# A nanobody against a MarR family regulator

The surface covered by this nanobody was largely helical, with adjoining loops and strands along its edge. It belonged to a MarR family EPS-associated transcriptional regulator from Comamonadaceae.

Target sequence: MTAIAPFAAANVDAAAADQALHLEIHFKVMGLLQAKPDMSQRQMAKALGLSLGKTNFCVQALLAKGWLKLQNFSGNANKQAYAYLLTPEGIANKAQLTTRFLQRKQQEYVLLKAEIEALQREASSALQSHQSQP

Starting nanobody: EVQLQASGGGLVQAGGSLRLSCAASRSSFRIIIMGWYRQAPGKQRELVASITDDGDANYPDSVKGRFAISRDNAENTVYLQMNSLKPEDTAVYYCNTINEDDEQFWGQGTQVTVSS

Modelled complex:
């Protein structure tokens, strides 16, 4: 019952999927911050459906790459506020990631469409068998 | 503001182990993330490990399986257990905290040197 092919496929797919997930998270974080630079890491984690720890890991990676910068700006007397701003390098790399992400999503769509069509054929065959009963 | 006191660095042979600690002073804001960073000469500072207040730990591939982060929330102290050390791990190690308002605070660093 425990299929060996899923373990082997999972191991290879897990490594590739983990790398792809990191790239997708980078893109999504930059998109959120471009729209709302003062978004907190908790708000980002909620918007992305990720843990706070994974969200922080991504934000720190983007800061280290120089794609984000942390801008402290004066609030009123009783608060300090920070924003995560995309740098010019960050904007350029987000544009490149947009193209790569779109290409990957288009490939995923083709595969998903094929799966849906196969299921639709199977469902049509099942319905046809039901309709032919006495 | 938060004061961070890092300790535990030193010289160690390749394959050896070290344990770093970093205590944060009291703050009016809850510390939600604590972490360790390192910077080797001529290189950019890089994240080594982070841990949330509920224990979610994250590591880059370069140290995963060799380093372990932990924290004591009652004492606002973060630890980094470093095993199977390599000369490439030689750097100044800095601790960092992030509070619930996303303010970040940095320690002064502690030198770790791994000889071959």
């Amino acid at each position: 019952m425990t299929a060996i092919a899923p373990f082997a496929a999972a191991n290879v797919d897990a490594a590739a999927a983990d790398q792809a997930l990191h790239l997708e998270i980078h893109f999504k974080v930059m998109g959120l911050l471009q729209a709302k630079p003062d978004m907190s890491q908790r708000q980002m984690a909620k918007a992305l459906g990720l843990s706070l720890g994974k969200t922080n890991f991504c934000v720190q990676a983007l800061l280290a790459k120089g794609w984000l910068k942390l801008q402290n700006f004066s609030g009123n007397a009783n608060k300090q506020a920070y924003a995560y701003l995309l740098t010019p390098e960050g904007i350029a790399n987000k544009a490149q990631l947009t193209t790569r992400f779109l290409q990957r999503k288009q490939q995923e769509y083709v595969l998903l469409k094929a799966e849906i069509e196969a299921l639709q054929r199977e469902a049509s065959s099942a319905l046809q068998s039901h309709q032919s009963q006495p | 503001e938060v004061q961070l006191q890092a300790s535990g660095g030193g010289l160690v042979q390749a394959g050896g182990s070290l344990r770093l600690s970093c205590a944060a002073s009291r703050s009016s804001f809850r510390i939600i993330i604590m972490g360790w960073y390192r910077q080797a000469p001529g290189k950019q500072r890089e994240l080594v490990a982070s841990i949330t207040d509920d224990g979610d730990a994250n590591y880059p591939d370069s140290v995963k399986g060799r380093f372990a982060i932990s924290r004591d929330n009652a004492e606002n102290t973060v630890y980094l257990q470093m095993n199977s050390l390599k000369p490439e791990d030689t750097a100044v190690y800095y601790c960092n905290t992030i509070n619930e308002d996303d303010e970040q605070f940095w320690g002064q660093g502690t030198q770790v040197t791994v000889s071959s």

Residues are numbered sequentially along each chain, without an antibody numbering scheme. All structures and binding effects here were computed, and none was measured.

At the start, the binder's CDR1 lay against target Arg42, Leu52 and Asn56. CDR2 and the framework covered the target from Ser51 to Gln60, while CDR3 reached its Ser40, Gln41 and Tyr84. Each step changed the best design so far, called the incumbent.

## CDR3 and CDR2 at the edges of the site

Step 1 made F105T in CDR3, after which the binder showed a predicted gain in affinity over the starting design. Neither phenylalanine nor threonine kept a lasting contact with the target, so the contacts did not explain the gain. Thr105 was carried forward.

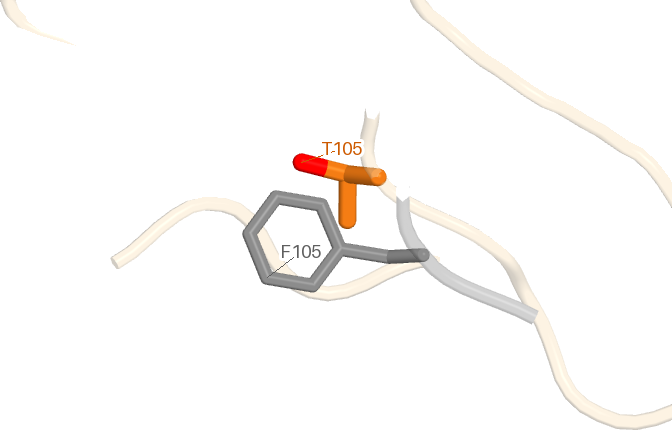
F105T is shown with the old side chain gray and the new one orange; target residues, blue in close-ups, were too distant to draw here. Only one of the repeated predictions is pictured each time, with dashes for its possible hydrogen bonds; some don't hold up in repeat predictions, and the text doesn't count them.

Step 2 paired N58R with Y59M in CDR2, which was predicted to harm binding. In the incumbent, Asn58 rested against target Phe57 and Tyr59 only grazed that ring. The variant could not be placed reliably on the target, and this step alone could not assign the loss to either change. The incumbent stayed.

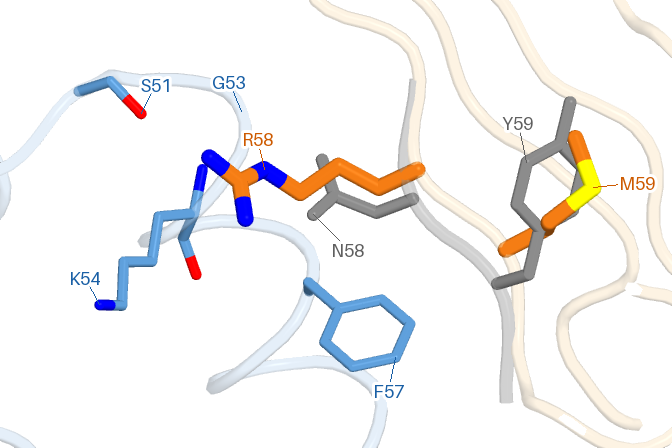
N58R and Y59M are shown with target Ser51, Gly53, Lys54 and Phe57.

Step 3 introduced E103Y in CDR3, and in the modelled complex the variant bound about as favorably as the incumbent. Glu103 had brushed target Lys79 and Tyr82, and tyrosine brushed only the latter. Elsewhere, binder Asn58 gained contact with target Gly53, while target Gln60 lost its hydrogen bond to binder Tyr37 and its packing with binder Leu47. These shifts may have offset one another, and the change was not kept.

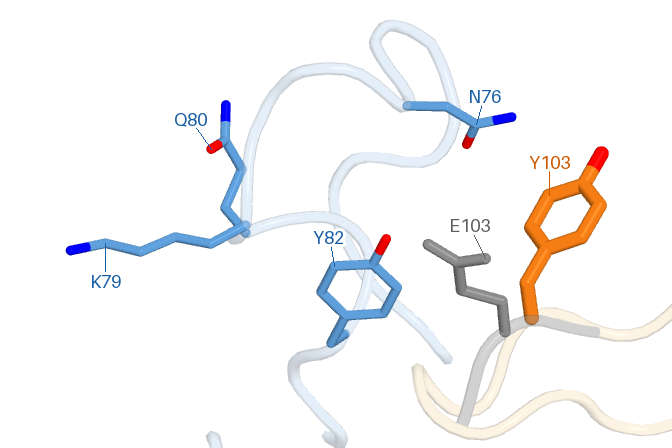
E103Y is shown with target Asn76, Lys79, Gln80 and Tyr82.

Step 4 combined I98Y and E103W in CDR3, and computed affinity turned out lower. Ile98 had lightly touched target Gln41, Asn56 and Gln60, and Glu103 had been similarly peripheral. The larger rings may have been hard to accommodate, but the variant had no dependable pose to confirm this. Both changes were dropped.

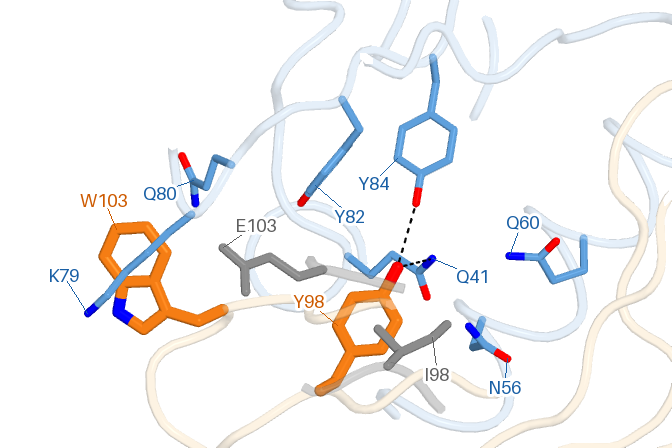
I98Y and E103W are shown with target residues including Gln41, Asn56, Gln60 and Tyr82.

## Around target Gln41 and Phe57

In step 5 the binder took on T52S in CDR2 and D102L in CDR3, and its engagement was predicted to be greatly impaired. Thr52 had leaned on target Leu52. Asp102 had lain against target Ser40 and Gln41, hydrogen bonding to the Gln41 backbone and to target Tyr84. Serine lacks threonine's methyl group and leucine's side chain cannot hydrogen bond, so either change could have mattered. The variant's placement was uncertain, and it was discarded.

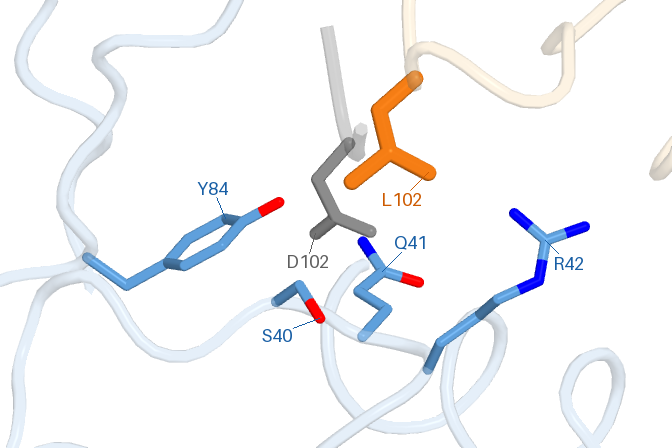
D102L is shown with target Ser40, Gln41, Arg42 and Tyr84.

Step 6 made N58R alone, after which the binder showed a predicted loss in affinity. A compact amide against target Phe57 gave way to a long, positive side chain, and no clear pose remained. Bulk, or repulsion from nearby target Lys54, was a plausible cause. Arginine could therefore have accounted for step 2 without Y59M, and the incumbent stood.

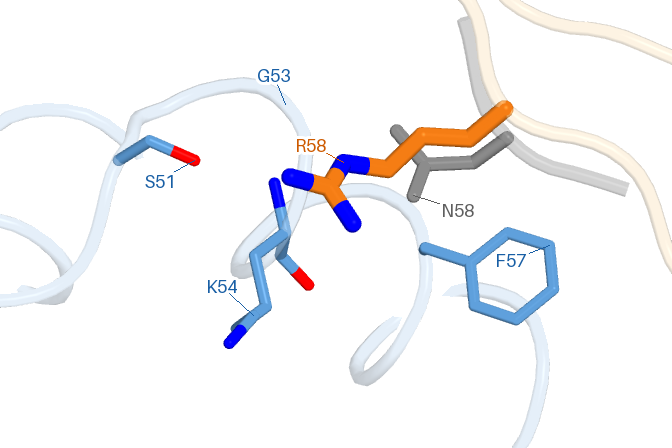
N58R is shown with target Ser51, Gly53, Lys54 and Phe57.

Step 7 joined Y59V in CDR2 to D102W in CDR3, which was very harmful to modelled binding. It replaced both the tyrosine that skimmed target Phe57 and the aspartate bonded to target Gln41 and Tyr84, leaving the binder's position unresolved. A large indole probably suited that polar site poorly, although its effect was not isolated. Neither change was retained.

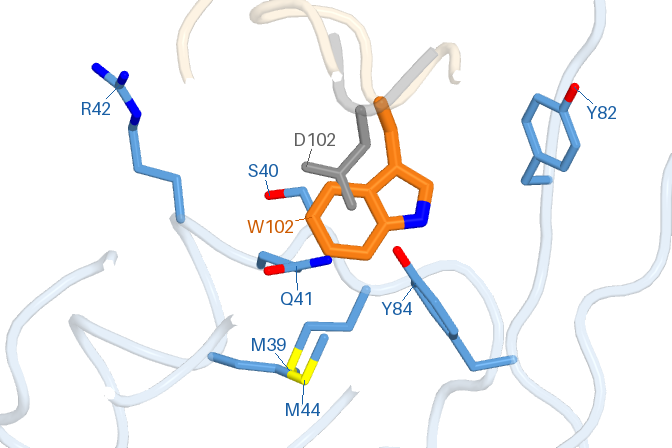
D102W is shown with the variant laid onto the earlier design's pose, near target Ser40, Gln41, Tyr82 and Tyr84.

Step 8 tried Y59W with D102S, and in the computed complex this variant bound less favorably than the incumbent. The same contacts were at stake, and again no trustworthy pose emerged. The loss was milder than in the pairs containing Leu102 or Trp102, perhaps because serine is small and polar, though the accompanying changes differed. The pair was set aside.

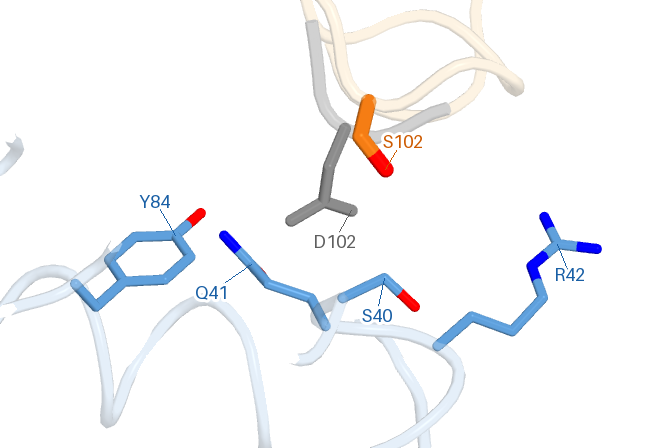
D102S is shown with the variant laid onto the earlier design's pose, near target Ser40, Gln41, Arg42 and Tyr84.

Step 9 made Y59W by itself, and predicted affinity came out lower. Tyr59's slight contact with target Phe57 did little to explain this, and the variant could not be positioned with confidence. The loss resembled that of step 8, which therefore gave no clear evidence against Ser102. Tyr59 stayed.

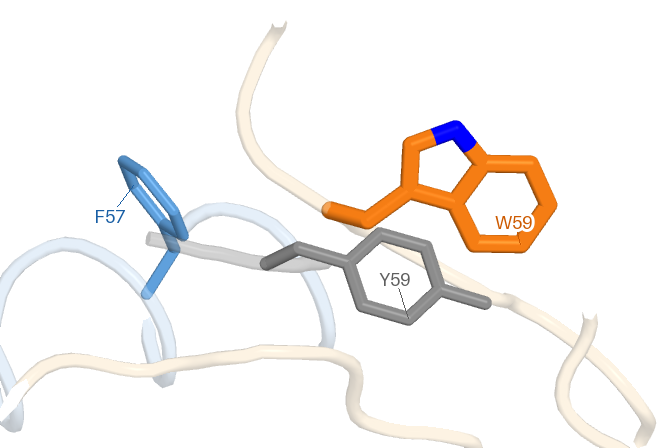
Y59W is shown beside target Phe57.

In step 10 the binder took on D102Y alone, and its engagement was expected to be severely impaired. The carboxylate that had bonded to the target's Gln41 backbone and Tyr84 was gone, and no settled pose remained. Here a large loss could be assigned to binder position 102, supporting the inference that bulky side chains fitted badly there. The incumbent was unchanged.

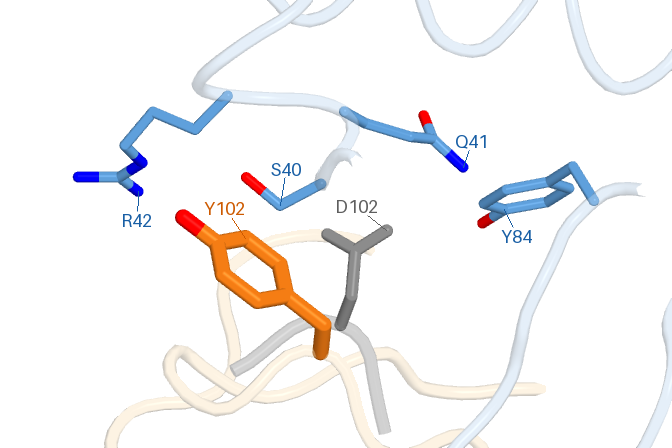
D102Y is shown with the variant laid onto the earlier design's pose, near target Ser40, Gln41, Arg42 and Tyr84.

## Along the target's helices

Step 11 made S50N and N58D in CDR2, after which the binder showed a large predicted gain in affinity. Ser50 had scarcely reached target Asn56. The longer Asn50 hydrogen bonded to that residue and to the target's Gly53 backbone, while nestling against target Gly53 and Phe57. Asp58 lay against the same two residues and formed a salt bridge with target Lys54.

Elsewhere, binder Asp102 gained packing with target Tyr84, and binder Asp56 lost its hydrogen bond to target Ser51. The new salt bridge was consistent with arginine's poor showing at binder position 58, but neither change could be credited alone. Both entered the incumbent.

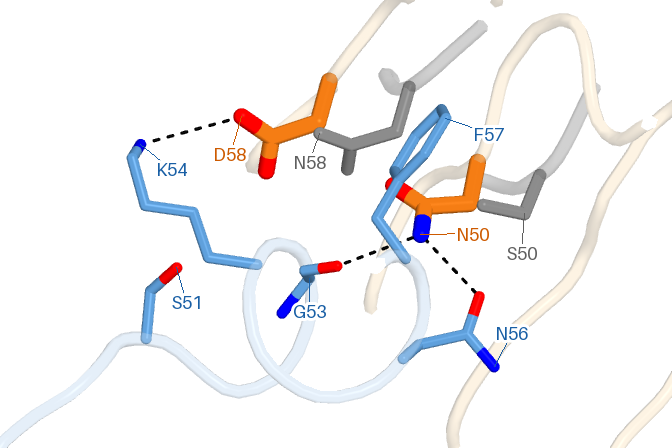
S50N and N58D are shown with target Ser51, Gly53, Lys54, Asn56 and Phe57.

Step 12 combined I32D in CDR1 with I98Y in CDR3, which was predicted to be very harmful to binding. Ile32 had made only glancing contact with target Arg42 and Leu52 in this incumbent, whereas Asp32 formed a salt bridge with that arginine. Tyr98 replaced isoleucine's faint contacts with packing against target Gln41 and Gln60 and a hydrogen bond to the latter. These added contacts did not explain the loss, though stripping water from polar groups may have cost more than it returned. The pair was dropped.

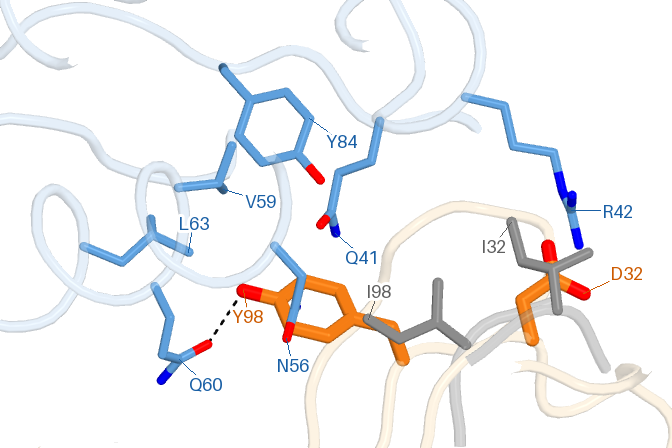
I32D and I98Y are shown with target residues including Gln41, Arg42, Asn56 and Gln60.

## CDR3 and the target's strand

Step 13 introduced D102N, and in the modelled complex the variant bound more favorably than the incumbent. The residue exchanged its hydrogen bonds with target Gln41 and Tyr84 for bonds to the backbones of target Met39 and Tyr82, and it rested against target Tyr82 and Tyr84. Binder Asp101 now met target Ala81 and formed a backbone-to-backbone hydrogen bond with target Tyr82, while binder Ile33 gained contact with target Gln41.

Asparagine is about the size of aspartate, but its side chain can donate hydrogen bonds as well as accept them. That probably helped CDR3 settle along the target's strand. Asn102 was carried forward.

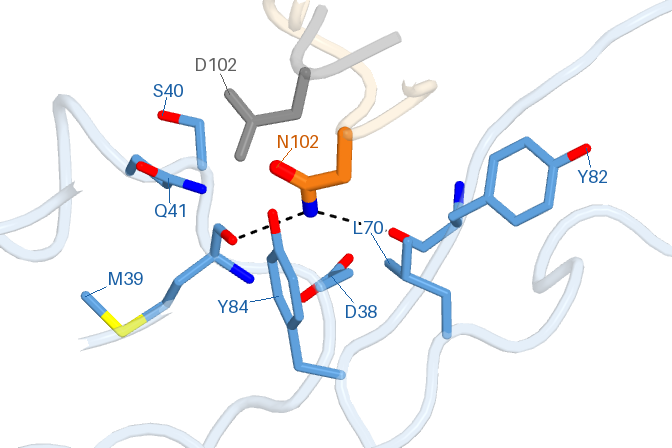
D102N is shown with target residues including Met39, Gln41, Tyr82 and Tyr84.

Step 14 paired D53Y in CDR2 with N102Y in CDR3, and computed affinity turned out far lower. Asp53 had formed a salt bridge with target Arg42, and Asn102 had held the backbones of target Met39 and Tyr82. Tyrosines offered neither the charge nor the compact amide, and the variant had no reliable pose. The result agreed with step 10 but left the cost of D53Y unknown. Both changes were discarded.

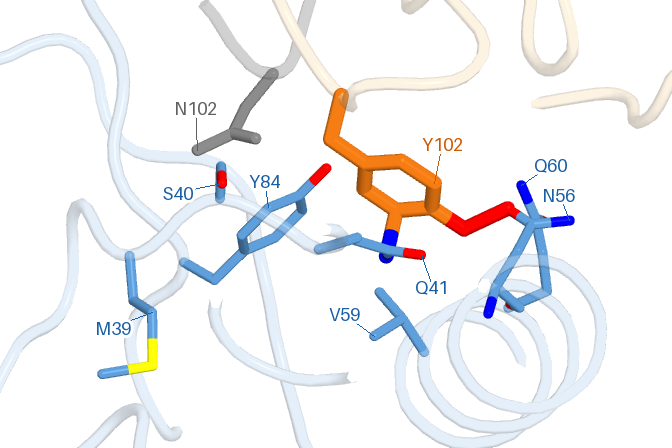
N102Y is shown with target residues including Met39, Ser40, Gln41 and Tyr84.

## Around target Gly53 and Arg42

In step 15 the binder took on N50E in CDR2, and its engagement was predicted to be greatly impaired. Glutamate still touched target Gly53 and Phe57 and hydrogen bonded to target Asn56, but the bond to the Gly53 backbone disappeared. Binder Ile33 also lost its packing with target Gln41, as did binder Asp58 with target Gly53. A longer, charged side chain unable to donate a hydrogen bond seemed a poor substitute, and Asn50 stayed.

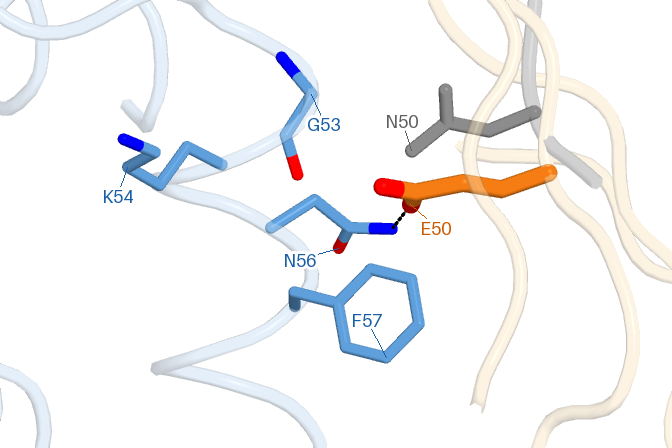
N50E is shown with target Gly53, Lys54, Asn56 and Phe57.

Step 16 made E100Q in CDR3, after which the binder showed a large predicted loss in affinity. Glu100 had formed a salt bridge with target Arg42, whereas glutamine found no steady partner. Binder Ile32 also lost its packing against that arginine, and binder Asp61 came near the like-charged target Asp18. Because glutamine nearly preserves glutamate's shape, the missing charge was the likely cause. Glu100 was retained.

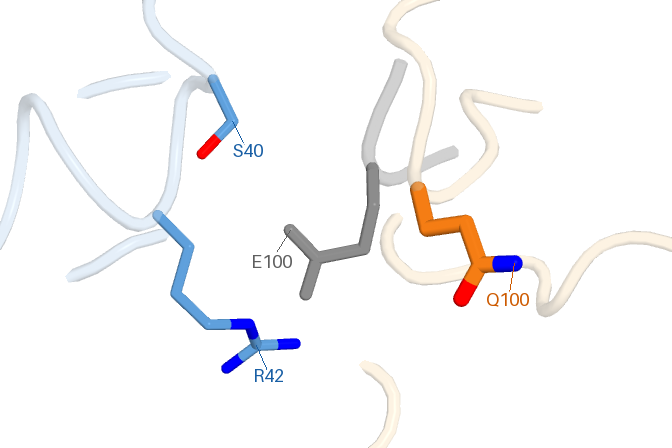
E100Q is shown with target Ser40 and Arg42.

Step 17 made N50L in CDR2, which was very harmful to modelled binding. Leucine is close to asparagine in size, but its side chain could not supply the hydrogen bonds to target Gly53 and Asn56, and the binder's placement became uncertain. Filling the space was apparently insufficient, and the incumbent stood.

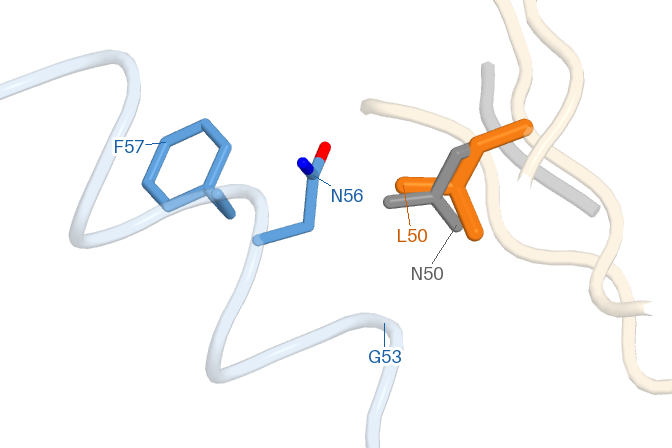
N50L is shown with target Gly53, Asn56 and Phe57.

Step 18 introduced N50G, and in the computed complex the variant bound far less favorably than the incumbent. Glycine removed the side chain that had bonded to target Gly53 and Asn56 and rested on target Phe57, leaving no well-defined pose. Together with glutamate and leucine, it suggested that this position depended on both size and hydrogen bonding. The change was not kept.

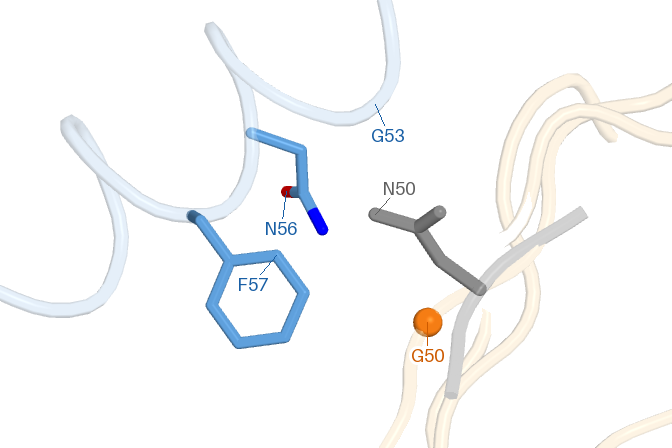
N50G is shown with target Gly53, Asn56 and Phe57.

## The whole interface

The best design was that of step 13, carrying S50N, N58D, D102N and F105T. It was predicted to bind far better than the start, and its interface was modelled with confidence.

Final nanobody: EVQLQASGGGLVQAGGSLRLSCAASRSSFRIIIMGWYRQAPGKQRELVANITDDGDADYPDSVKGRFAISRDNAENTVYLQMNSLKPEDTAVYYCNTINEDNEQTWGQGTQVTVSS

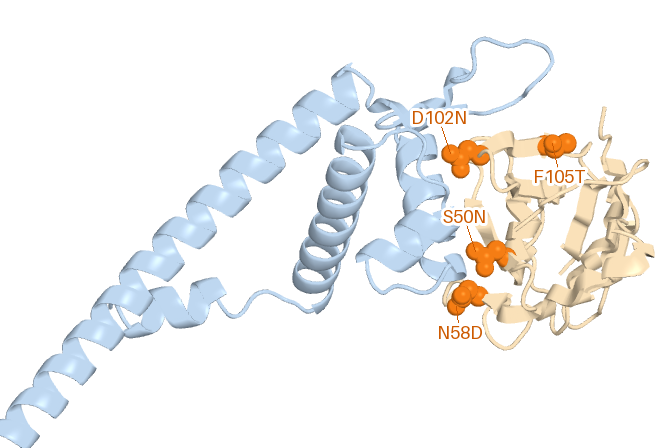
The final complex is shown with the target pale blue, the binder pale orange and the side chains that differ from the start as orange spheres.

The predictions favored compact amides where the binder met target backbone: Asn50 at target Gly53 and neighboring Asn56, and Asn102 at target Met39 and Tyr82. They also favored negative charge facing target Arg42, most clearly from Glu100, with Asp53 sharing that partner. Aspartate suited binder position 58, although it was never tested alone and its salt bridge to target Lys54 did not persist in the final complex.

Around these, binder Ile32, Ile33 and Thr52 covered target Leu52, binder Leu47 and Pro60 lay against target Phe57, and binder Tyr37 and Gln104 hydrogen bonded to target Gln60. None of those positions was varied alone. Threonine was preferred to phenylalanine at binder position 105, for reasons the contacts did not reveal.

On the binder, the predictions argued against glutamate, leucine or glycine at 50, arginine at 58, tryptophan at 59, glutamine at 100, and tyrosine or probably other bulky hydrophobic residues at 102. Tyr98 fared poorly in both of its pairings. Overall, they favored closely fitting polar side chains and complementary charge over added aromatic bulk.